# Side-chain replacements in a minibinder for a LysR family regulator

The target was a LysR family transcriptional regulator from an unclassified Mesorhizobium, possibly a single domain of the protein.

Target sequence: MDHPYYSLPFLTELEMFEAFGRHRSLELAASEFNVAPDVVRRRIKAIEEELGVSLVARFGAGVTLTGPGEDLCRALSEIFRRASDVFGTLRR

Starting binder sequence: MSKKEIIIDFAVDAFQALLSVLSKLTGVDPDEKRAIWREFRKALDDVISDDDDDETRAMHLLRILFQFAVKQFSKARAAASAEEEED

Here is the predicted structure of the unmutated complex.
């Protein structure tokens, strides 16, 4: 049921950040997770605080990621794509 | 290639990618990066030894990867900041 590793807080937040960077829109990212846009913003801020690194320069009009934000978003997109492929393989 | 081998290959590749990007973001030096890698390897061995099915095992690894990466780099940044606080 609840395994210690399943309760880790940052997987979902990293998924939200990747979606935000991919969509360049809080609204579109939030729609993906069925949450309010403010939830996505707060979760991304939590990651920034934990890492001590700014990932998003502008959340609203003219969405902009920082250089670190672009790098992290790119890496997460590839990791999540690979994970999807692996899960598909495991089911066959 | 066995399901176990597929999971291990994914975990190793994913963590290397995550380690590389997080090292750039946080400025963690090469020695600390190697220490984080070694701790990841130990955690991977523990998860792979579990009796969980292959899909559950893959989910554990994904969660472990992100938890380890974020917490280890957060700790390394906190330690570096404490040293810079000269008083």
């Amino acid at each position: 049921m609840d395994h210690p590793y399943y309760s880790l807080p940052f997987l979902t937040e990293l998924e939200m950040f990747e979606a935000f960077g991919r969509h360049r829109s809080l609204e579109l990212a939030a729609s993906e997770f069925n949450v309010a846009p403010d939830v996505v913003r707060r979760r991304i801020k939590a990651i920034e605080e934990e890492l001590g690194v700014s990932l998003v320069a502008r959340f609203g009009a003219g969405v902009t990621l920082t250089g670190p934000g672009e790098d992290l978003c790119r890496a997460l997109s590839e990791i999540f794509r690979r994970a999807s492929d692996v899960f598909g393989t495991l089911r066959r | 290639m066995s399901k176990k081998e597929i999971i291990i290959d994914f975990a190793v590749d994913a963590f290397q990618a995550l380690l590389s990007v997080l090292s750039k973001l946080t400025g963690v030096d090469p020695d600390e990066k190697r220490a984080i890698w070694r701790e990841f390897r130990k955690a991977l061995d523990d998860v792979i030894s579990d009796d969980d099915d292959d899909e559950t095992r893959a989910m554990h690894l994904l969660r472990i990867l992100f938890q380890f990466a974020v917490k280890q780099f957060s700790k390394a940044r906190a330690a570096a900041s404490a040293e810079e606080e000269e008083d």

All structures and binding effects described here are model predictions, and experiments might show something different.

1. Phe10Glu and Glu55Ile together ranked far worse than the starting design, which remained the working design. In the binder's first helix, Phe10 had rested against target Arg82, Ala83 and Val86, while Glu55 in the third helix had formed a salt bridge with target Arg91. The variant could not be placed reliably. Either a charge on a largely nonpolar patch or the loss of the ion pair could have been responsible.

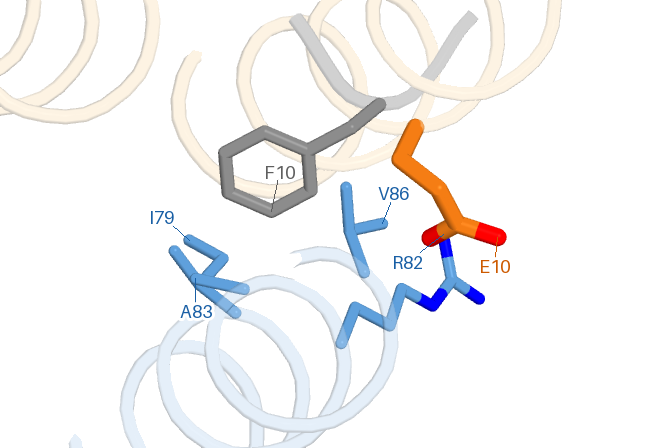
Phe10Glu beside target Ile79, Arg82, Ala83 and Val86, with the old side chain gray, the new one orange and target residues blue. Dashes in these pictures mark polar contacts in a single prediction; only those that persist from model to model count as bonds in the text.

2. His60Glu, in the third helix, was predicted to be harmless but offered no gain and was not kept. The histidine had lain against target Tyr6, whereas glutamate only grazed target Pro4. That ring contact appeared dispensable.

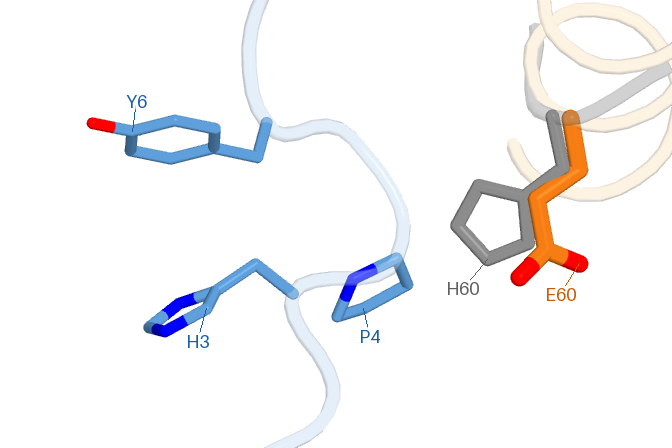
His60Glu with target His3, Pro4 and Tyr6.

3. Val21Phe underperformed badly in silico. The valine, on the first helix, had fitted against target Asp71, Leu72 and Ala75, and phenylalanine left the binding arrangement uncertain. The space probably suited a compact side chain and could not take a ring.

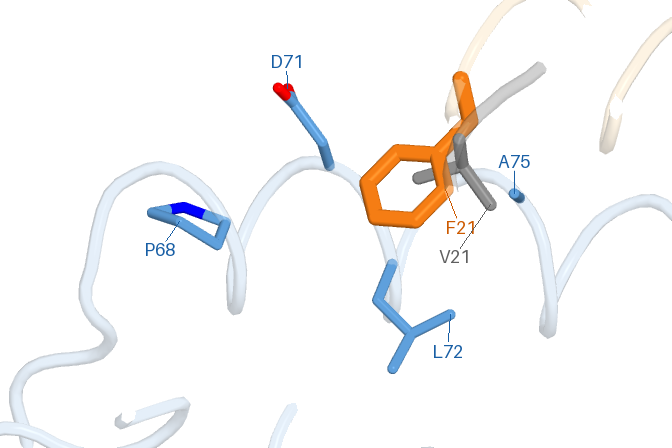
Val21Phe with target Pro68, Asp71, Leu72 and Ala75.

4. With Phe10Trp and Val70Pro, the binder was predicted to bind more weakly. Tryptophan retained the contacts with target Arg82, Ala83 and Val86. Proline still met the target's Phe10 but lost its Glu50, and binder Leu18 and Leu25 parted from target Ile79 and Leu72, respectively. Proline lacks a backbone NH and may have distorted the third helix, although the tryptophan could also have contributed.

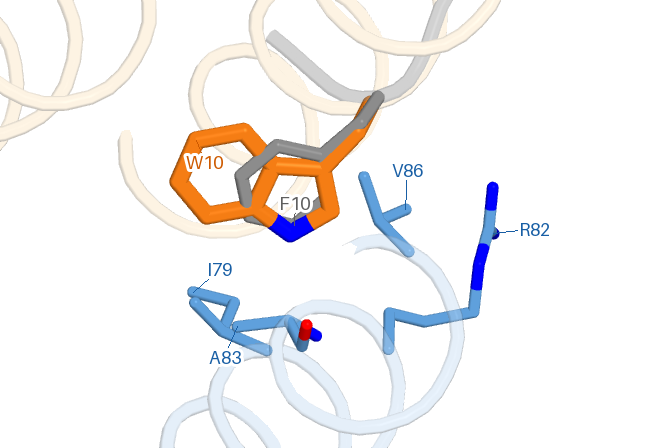
Phe10Trp with target Ile79, Arg82, Ala83 and Val86.

5. Lys3Leu and Leu25Phe, at opposite ends of the first helix, ranked worse. Lys3 had lain against target Leu90 and hydrogen-bonded to its backbone, and Leu25 had covered target Pro68 and Leu72. No dependable model of the new complex emerged. Leucine could not supply the side-chain hydrogen bond, and phenylalanine may have been too bulky.

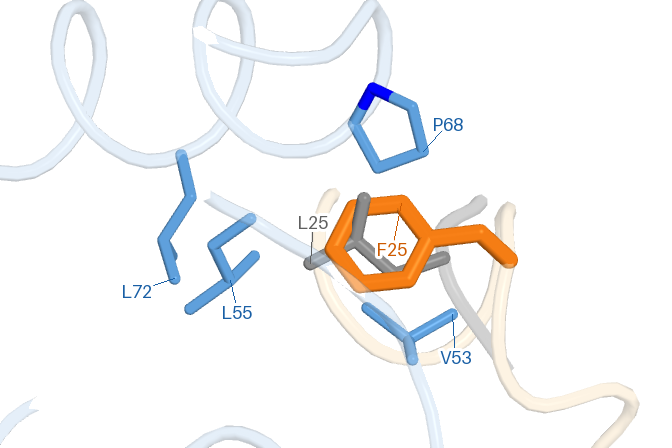
Leu25Phe with target Val53, Leu55, Pro68 and Leu72.

6. Ala43Val with Phe73Val ranked far better, and this variant became the working design. Position 43, in the second helix, had no consistent target contact before or after. Phe73, in the third, had none either, and its valine successor just brushed target Leu51. Binder Phe66 gained target Ile79 as Leu18 drew away from it, and binder Arg77 settled against target Leu51. Better seating of the helices was a possible cause, but neither replacement could be credited alone.

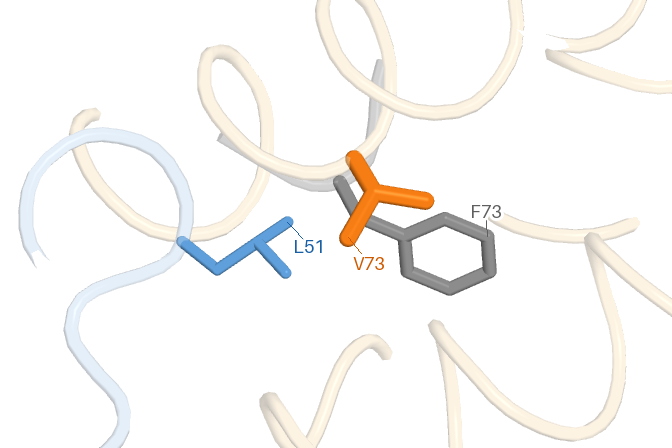
Phe73Val beside target Leu51.

7. Leu18Ile and Phe66Tyr were predicted to be very harmful. Binder Leu18 had lightly touched target Leu72, Leu76 and Ile79, while Phe66 had occupied a hydrophobic patch formed by target Leu11, Leu14, Leu76, Ile79 and Phe80. The variant's position on the target was unresolved. Burying a hydroxyl among those residues could have been costly, as could branching close to the helix backbone at position 18.

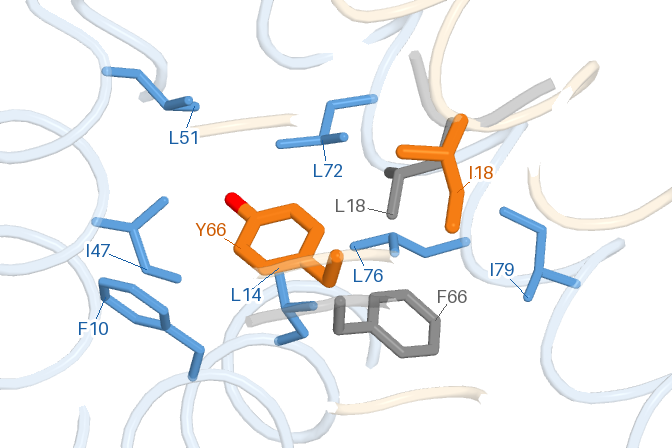
Phe66Tyr and Leu18Ile with target Phe10, Leu14, Ile47, Leu51, Leu72, Leu76 and Ile79.

8. Leu18Tyr with Arg63Asn ranked far below the working design. Tyrosine pressed against target Leu14 and Leu76, and asparagine exchanged the arginine's faint contact with target Leu11 for one with Leu8. Meanwhile, binder Glu55 lost its packing on target Phe87, and Arg77 its packing on target Leu51. The larger, partly polar tyrosine may have disturbed the overall fit, though its effect was not separated from the asparagine's.

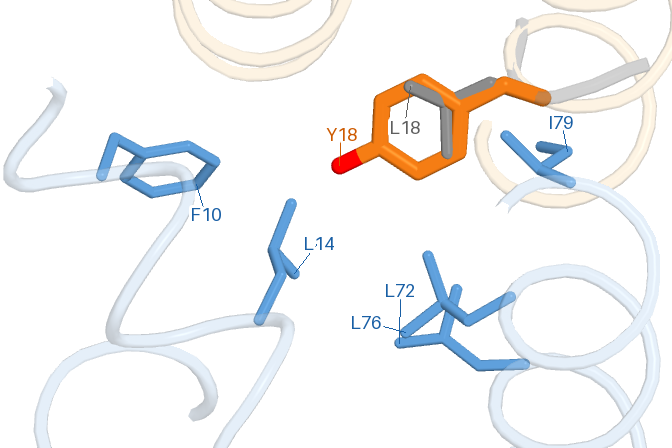
Leu18Tyr with target Phe10, Leu14, Leu72, Leu76 and Ile79.

9. Val73Leu alone was predicted to make binding much weaker. Leucine met target Leu51 more fully, binder Leu18 regained target Ile79, and Arg77 added a hydrogen bond to the target's Glu49 backbone. However, binder Leu22 lost target Leu51, and both Glu55 and Ala58 lost target Phe87. A side chain larger than valine may have levered the binder away from contacts elsewhere.

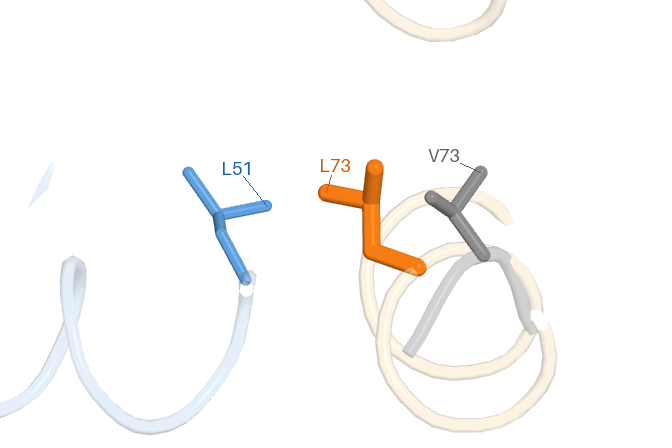
Val73Leu beside target Leu51.

10. Arg77Tyr, late in the third helix, underperformed in silico. Arginine had lain along target Leu51 and Gly52 and hydrogen-bonded to the Leu51 backbone, whereas tyrosine only skimmed them. Binder Ala17 gained target Ile79, but the Ser74 bond to the target's Glu50 side chain and the Glu55 contact with target Phe87 disappeared. A flexible donor seemed better suited than a rigid ring to reaching this backbone.

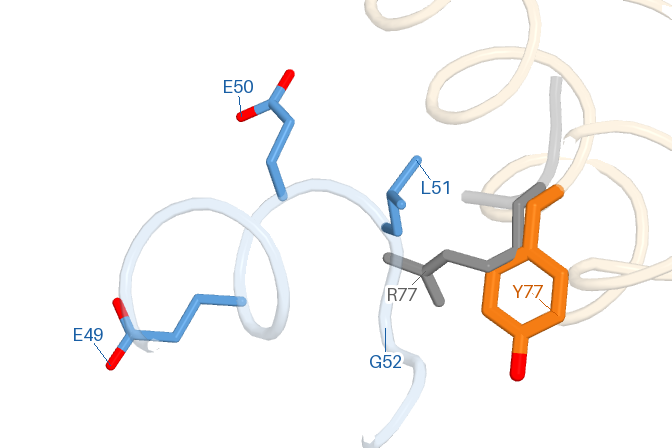
Arg77Tyr with target Glu49, Glu50, Leu51 and Gly52.

11. Ala17Leu and Arg63His outperformed the working design in silico and were carried forward. On the first helix, alanine had scarcely reached target Ile79, but leucine spanned Ala75, Glu78 and Ile79. Histidine made a firmer contact with target Leu11 than arginine had. Binder Arg77 traded packing on target Leu51 for a bond to the Gly52 backbone, and Leu25 lost target Leu72. Either replacement could have helped by covering nonpolar surface.

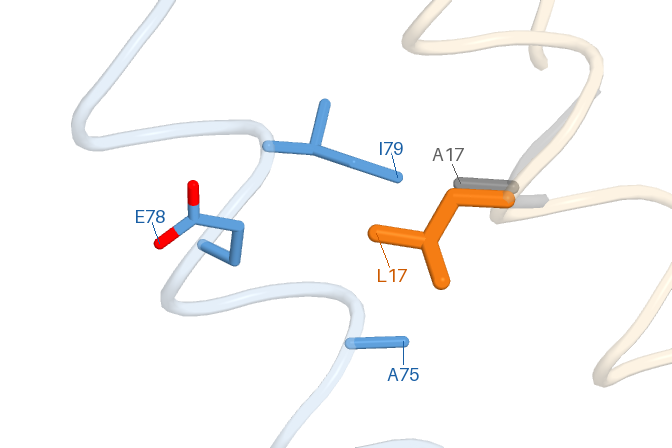
Ala17Leu with target Ala75, Glu78 and Ile79.

12. Ile6Tyr with Glu55Thr was predicted to be harmful. Binder position 6 shifted from target Val86 to Thr89. Glu55 had contacted target Phe87 and paired with Arg91, while the short, neutral threonine made only glancing contact with Phe87 and Leu90. Added packing of binder His63 on target Leu8 and Arg77 on target Leu51 did not compensate. The missing salt bridge was a plausible cause, as in trial 1, but again a second replacement was present.

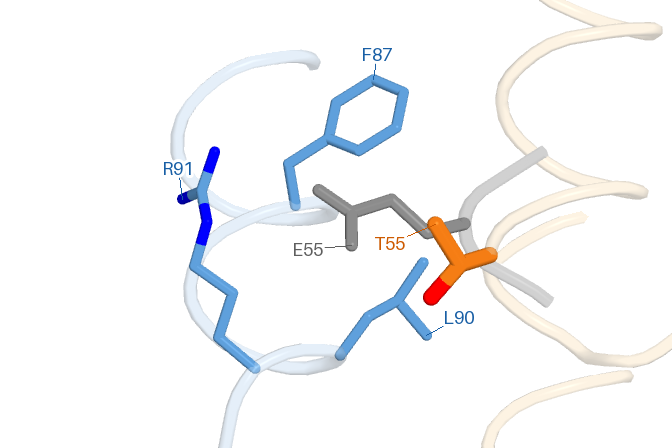
Glu55Thr with target Phe87, Leu90 and Arg91.

13. Gln67Asn, in the third helix, was predicted to tighten binding and entered the working design. Glutamine had simply rested on target Leu8 and Phe10. Asparagine kept those contacts, added target Tyr5, and hydrogen-bonded to the backbone of target Tyr5, Leu8, Phe10 and Leu11. Binder Asp50, Ile64 and Val70 gained target Met1, His3 and Ile47, respectively, although Arg77 lost its bond to target Gly52. The shorter amide apparently sat at the right distance to hold the target's N-terminal loop and the start of the adjoining helix.

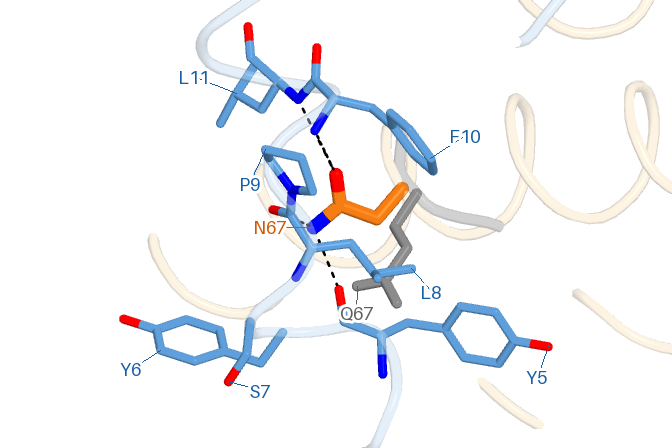
Gln67Asn with the target segment from Tyr5 to Leu11.

14. Ala14Met ranked worse. Methionine kept the alanine's contact with target Ile79 and reached Arg82, and binder Leu18 also met Ile79. Along the same helix, however, Ile6, Phe10 and Leu25 lost target Val86, Ile79 and Val53, respectively. Alanine probably allowed a close approach that the longer side chain obstructed.

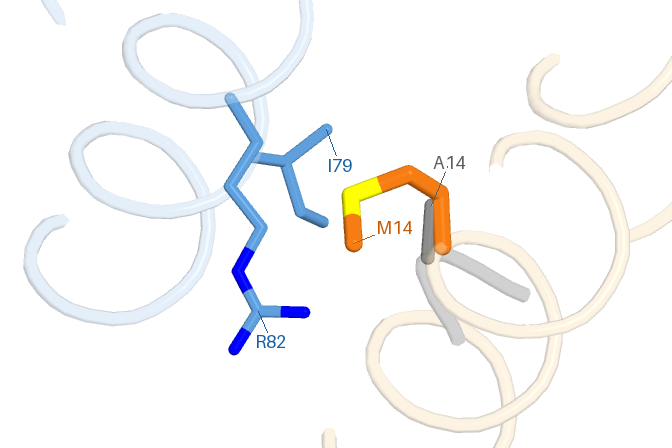
Ala14Met with target Ile79 and Arg82.

15. Leu17Ile ranked about the same, so leucine stayed. Isoleucine held target Ala75 and Ile79 but not Glu78, while binder Leu18 gained target Ile79 and Asp50 lost target Met1. Either aliphatic shape seemed adequate, and the Glu78 contact appeared to matter little.

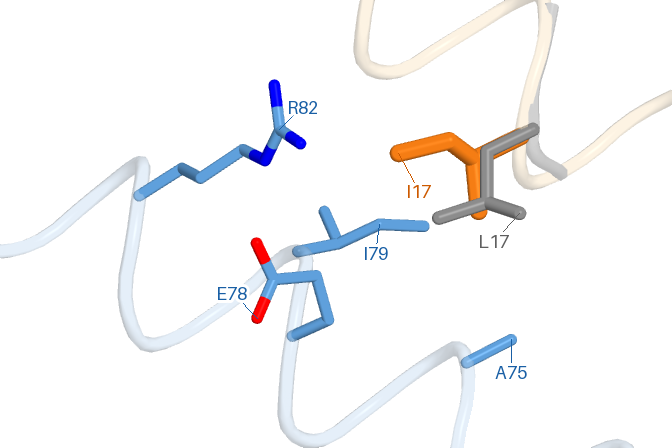
Leu17Ile with target Ala75, Glu78, Ile79 and Arg82.

16. Ile7Leu with Val70Ile was predicted to be harmless, without improving the design, and was not adopted. Binder position 7 gave up target Leu90 for a slight touch on Val86. Position 70 kept the target's Phe10 and exchanged its Ile47 for Leu14 and Leu51. Both positions may have been tolerant, or a loss and a gain may have cancelled.

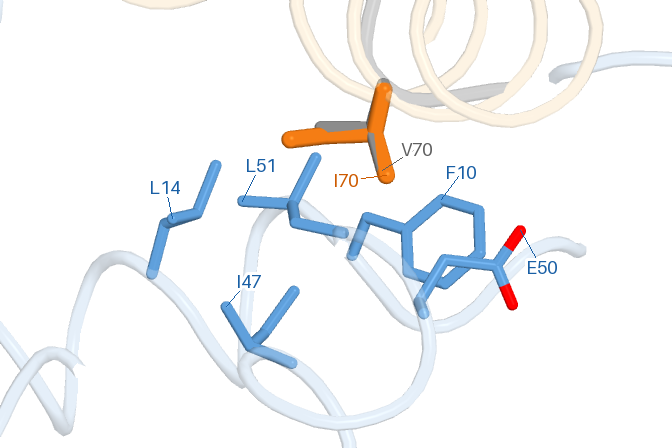
Val70Ile with target Phe10, Leu14, Ile47, Glu50 and Leu51.

17. Lys33Arg and Phe66Ala left the ranking essentially unchanged and were not kept. Position 33, in the second helix, had no lasting target contact with either side chain. Ala66 retained target Leu11 but gave up Leu14, Leu76, Ile79 and Phe80. The contacts did not explain why so much lost packing cost so little.

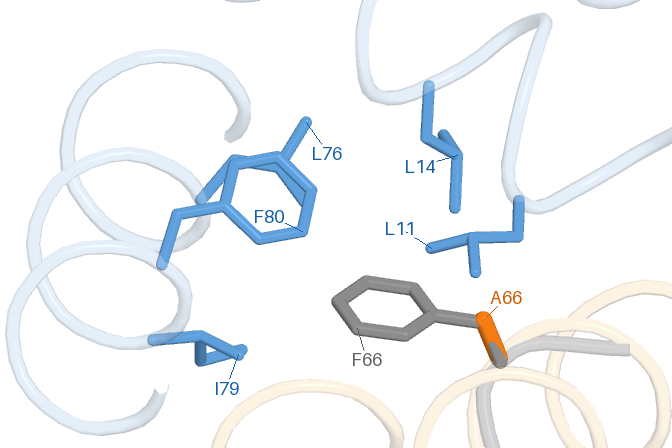
Phe66Ala with target Leu11, Leu14, Leu76, Ile79 and Phe80.

18. Ser2Thr with Ser74Lys was predicted to weaken binding greatly. Position 2, at the binder's N-terminus, made no stable target contact in either form. Ser74 had hydrogen-bonded to both the backbone and side chain of target Glu50, and lysine substituted a salt bridge. Binder Phe10, Leu25 and Asp50 also lost target Ile79, Val53 and Met1, respectively. Lysine was the likelier cause, perhaps because a long charged arm could not reproduce serine's close fit.

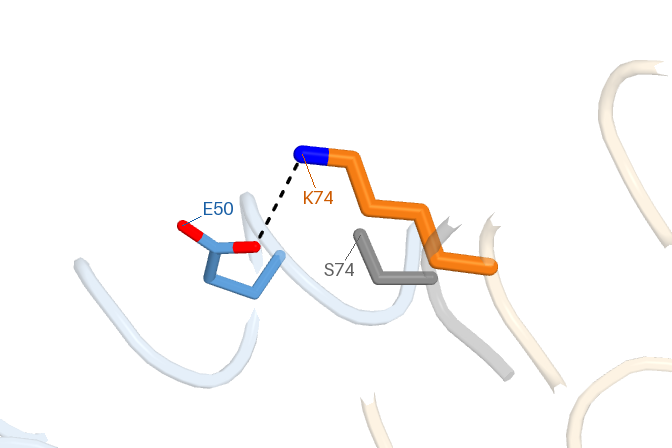
Ser74Lys beside target Glu50.

The best design overall came from trial 13 and carried Ala17Leu, Ala43Val, Arg63His, Gln67Asn and Phe73Val. It ranked far better than the starting design, and its interface was predicted with confidence.

Final binder sequence: MSKKEIIIDFAVDAFQLLLSVLSKLTGVDPDEKRAIWREFRKVLDDVISDDDDDETRAMHLLHILFNFAVKQVSKARAAASAEEEED

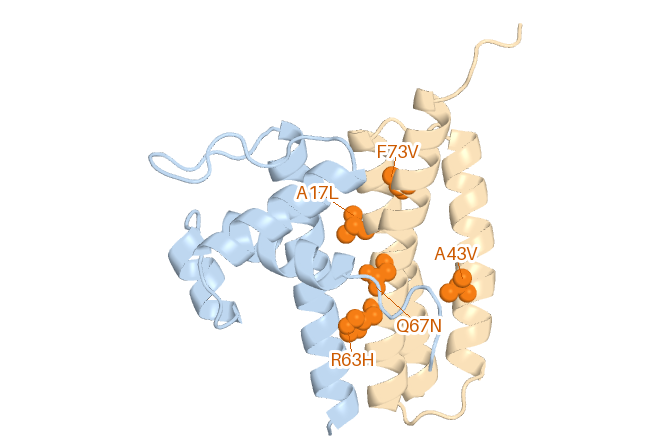
The whole final complex, with the target pale blue, the binder pale orange and side chains that differ from the start as orange spheres.

Against this target, the predictions favored a close-fitting hydrophobic face on the binder's first helix: Phe10 over target Ile79 to Val86, a small Ala14, leucine or isoleucine at 17, and a compact Val21. On the third helix they favored valine at 73 and, most clearly, asparagine at 67 to bond with the target's N-terminal backbone. The best design also had His63 against target Leu11, an acidic Glu55 opposite target Arg91, a short hydroxyl at 74 for target Glu50, and Arg77 reaching the target's Leu51 backbone. Phe66 covered a broad nonpolar patch, though alanine was tolerated there alongside Lys33Arg.

The predictions disfavored added bulk at binder positions 14, 21 and 73, and tyrosine at 77. With less certainty, because they came in pairs, they also argued against glutamate at 10, tyrosine at 18 or 66, proline at 70, lysine at 74 and removal of the charge at 55. Overall, they favored side chains sized to preserve contacts along both helices over larger ones that gained a local contact at the expense of others.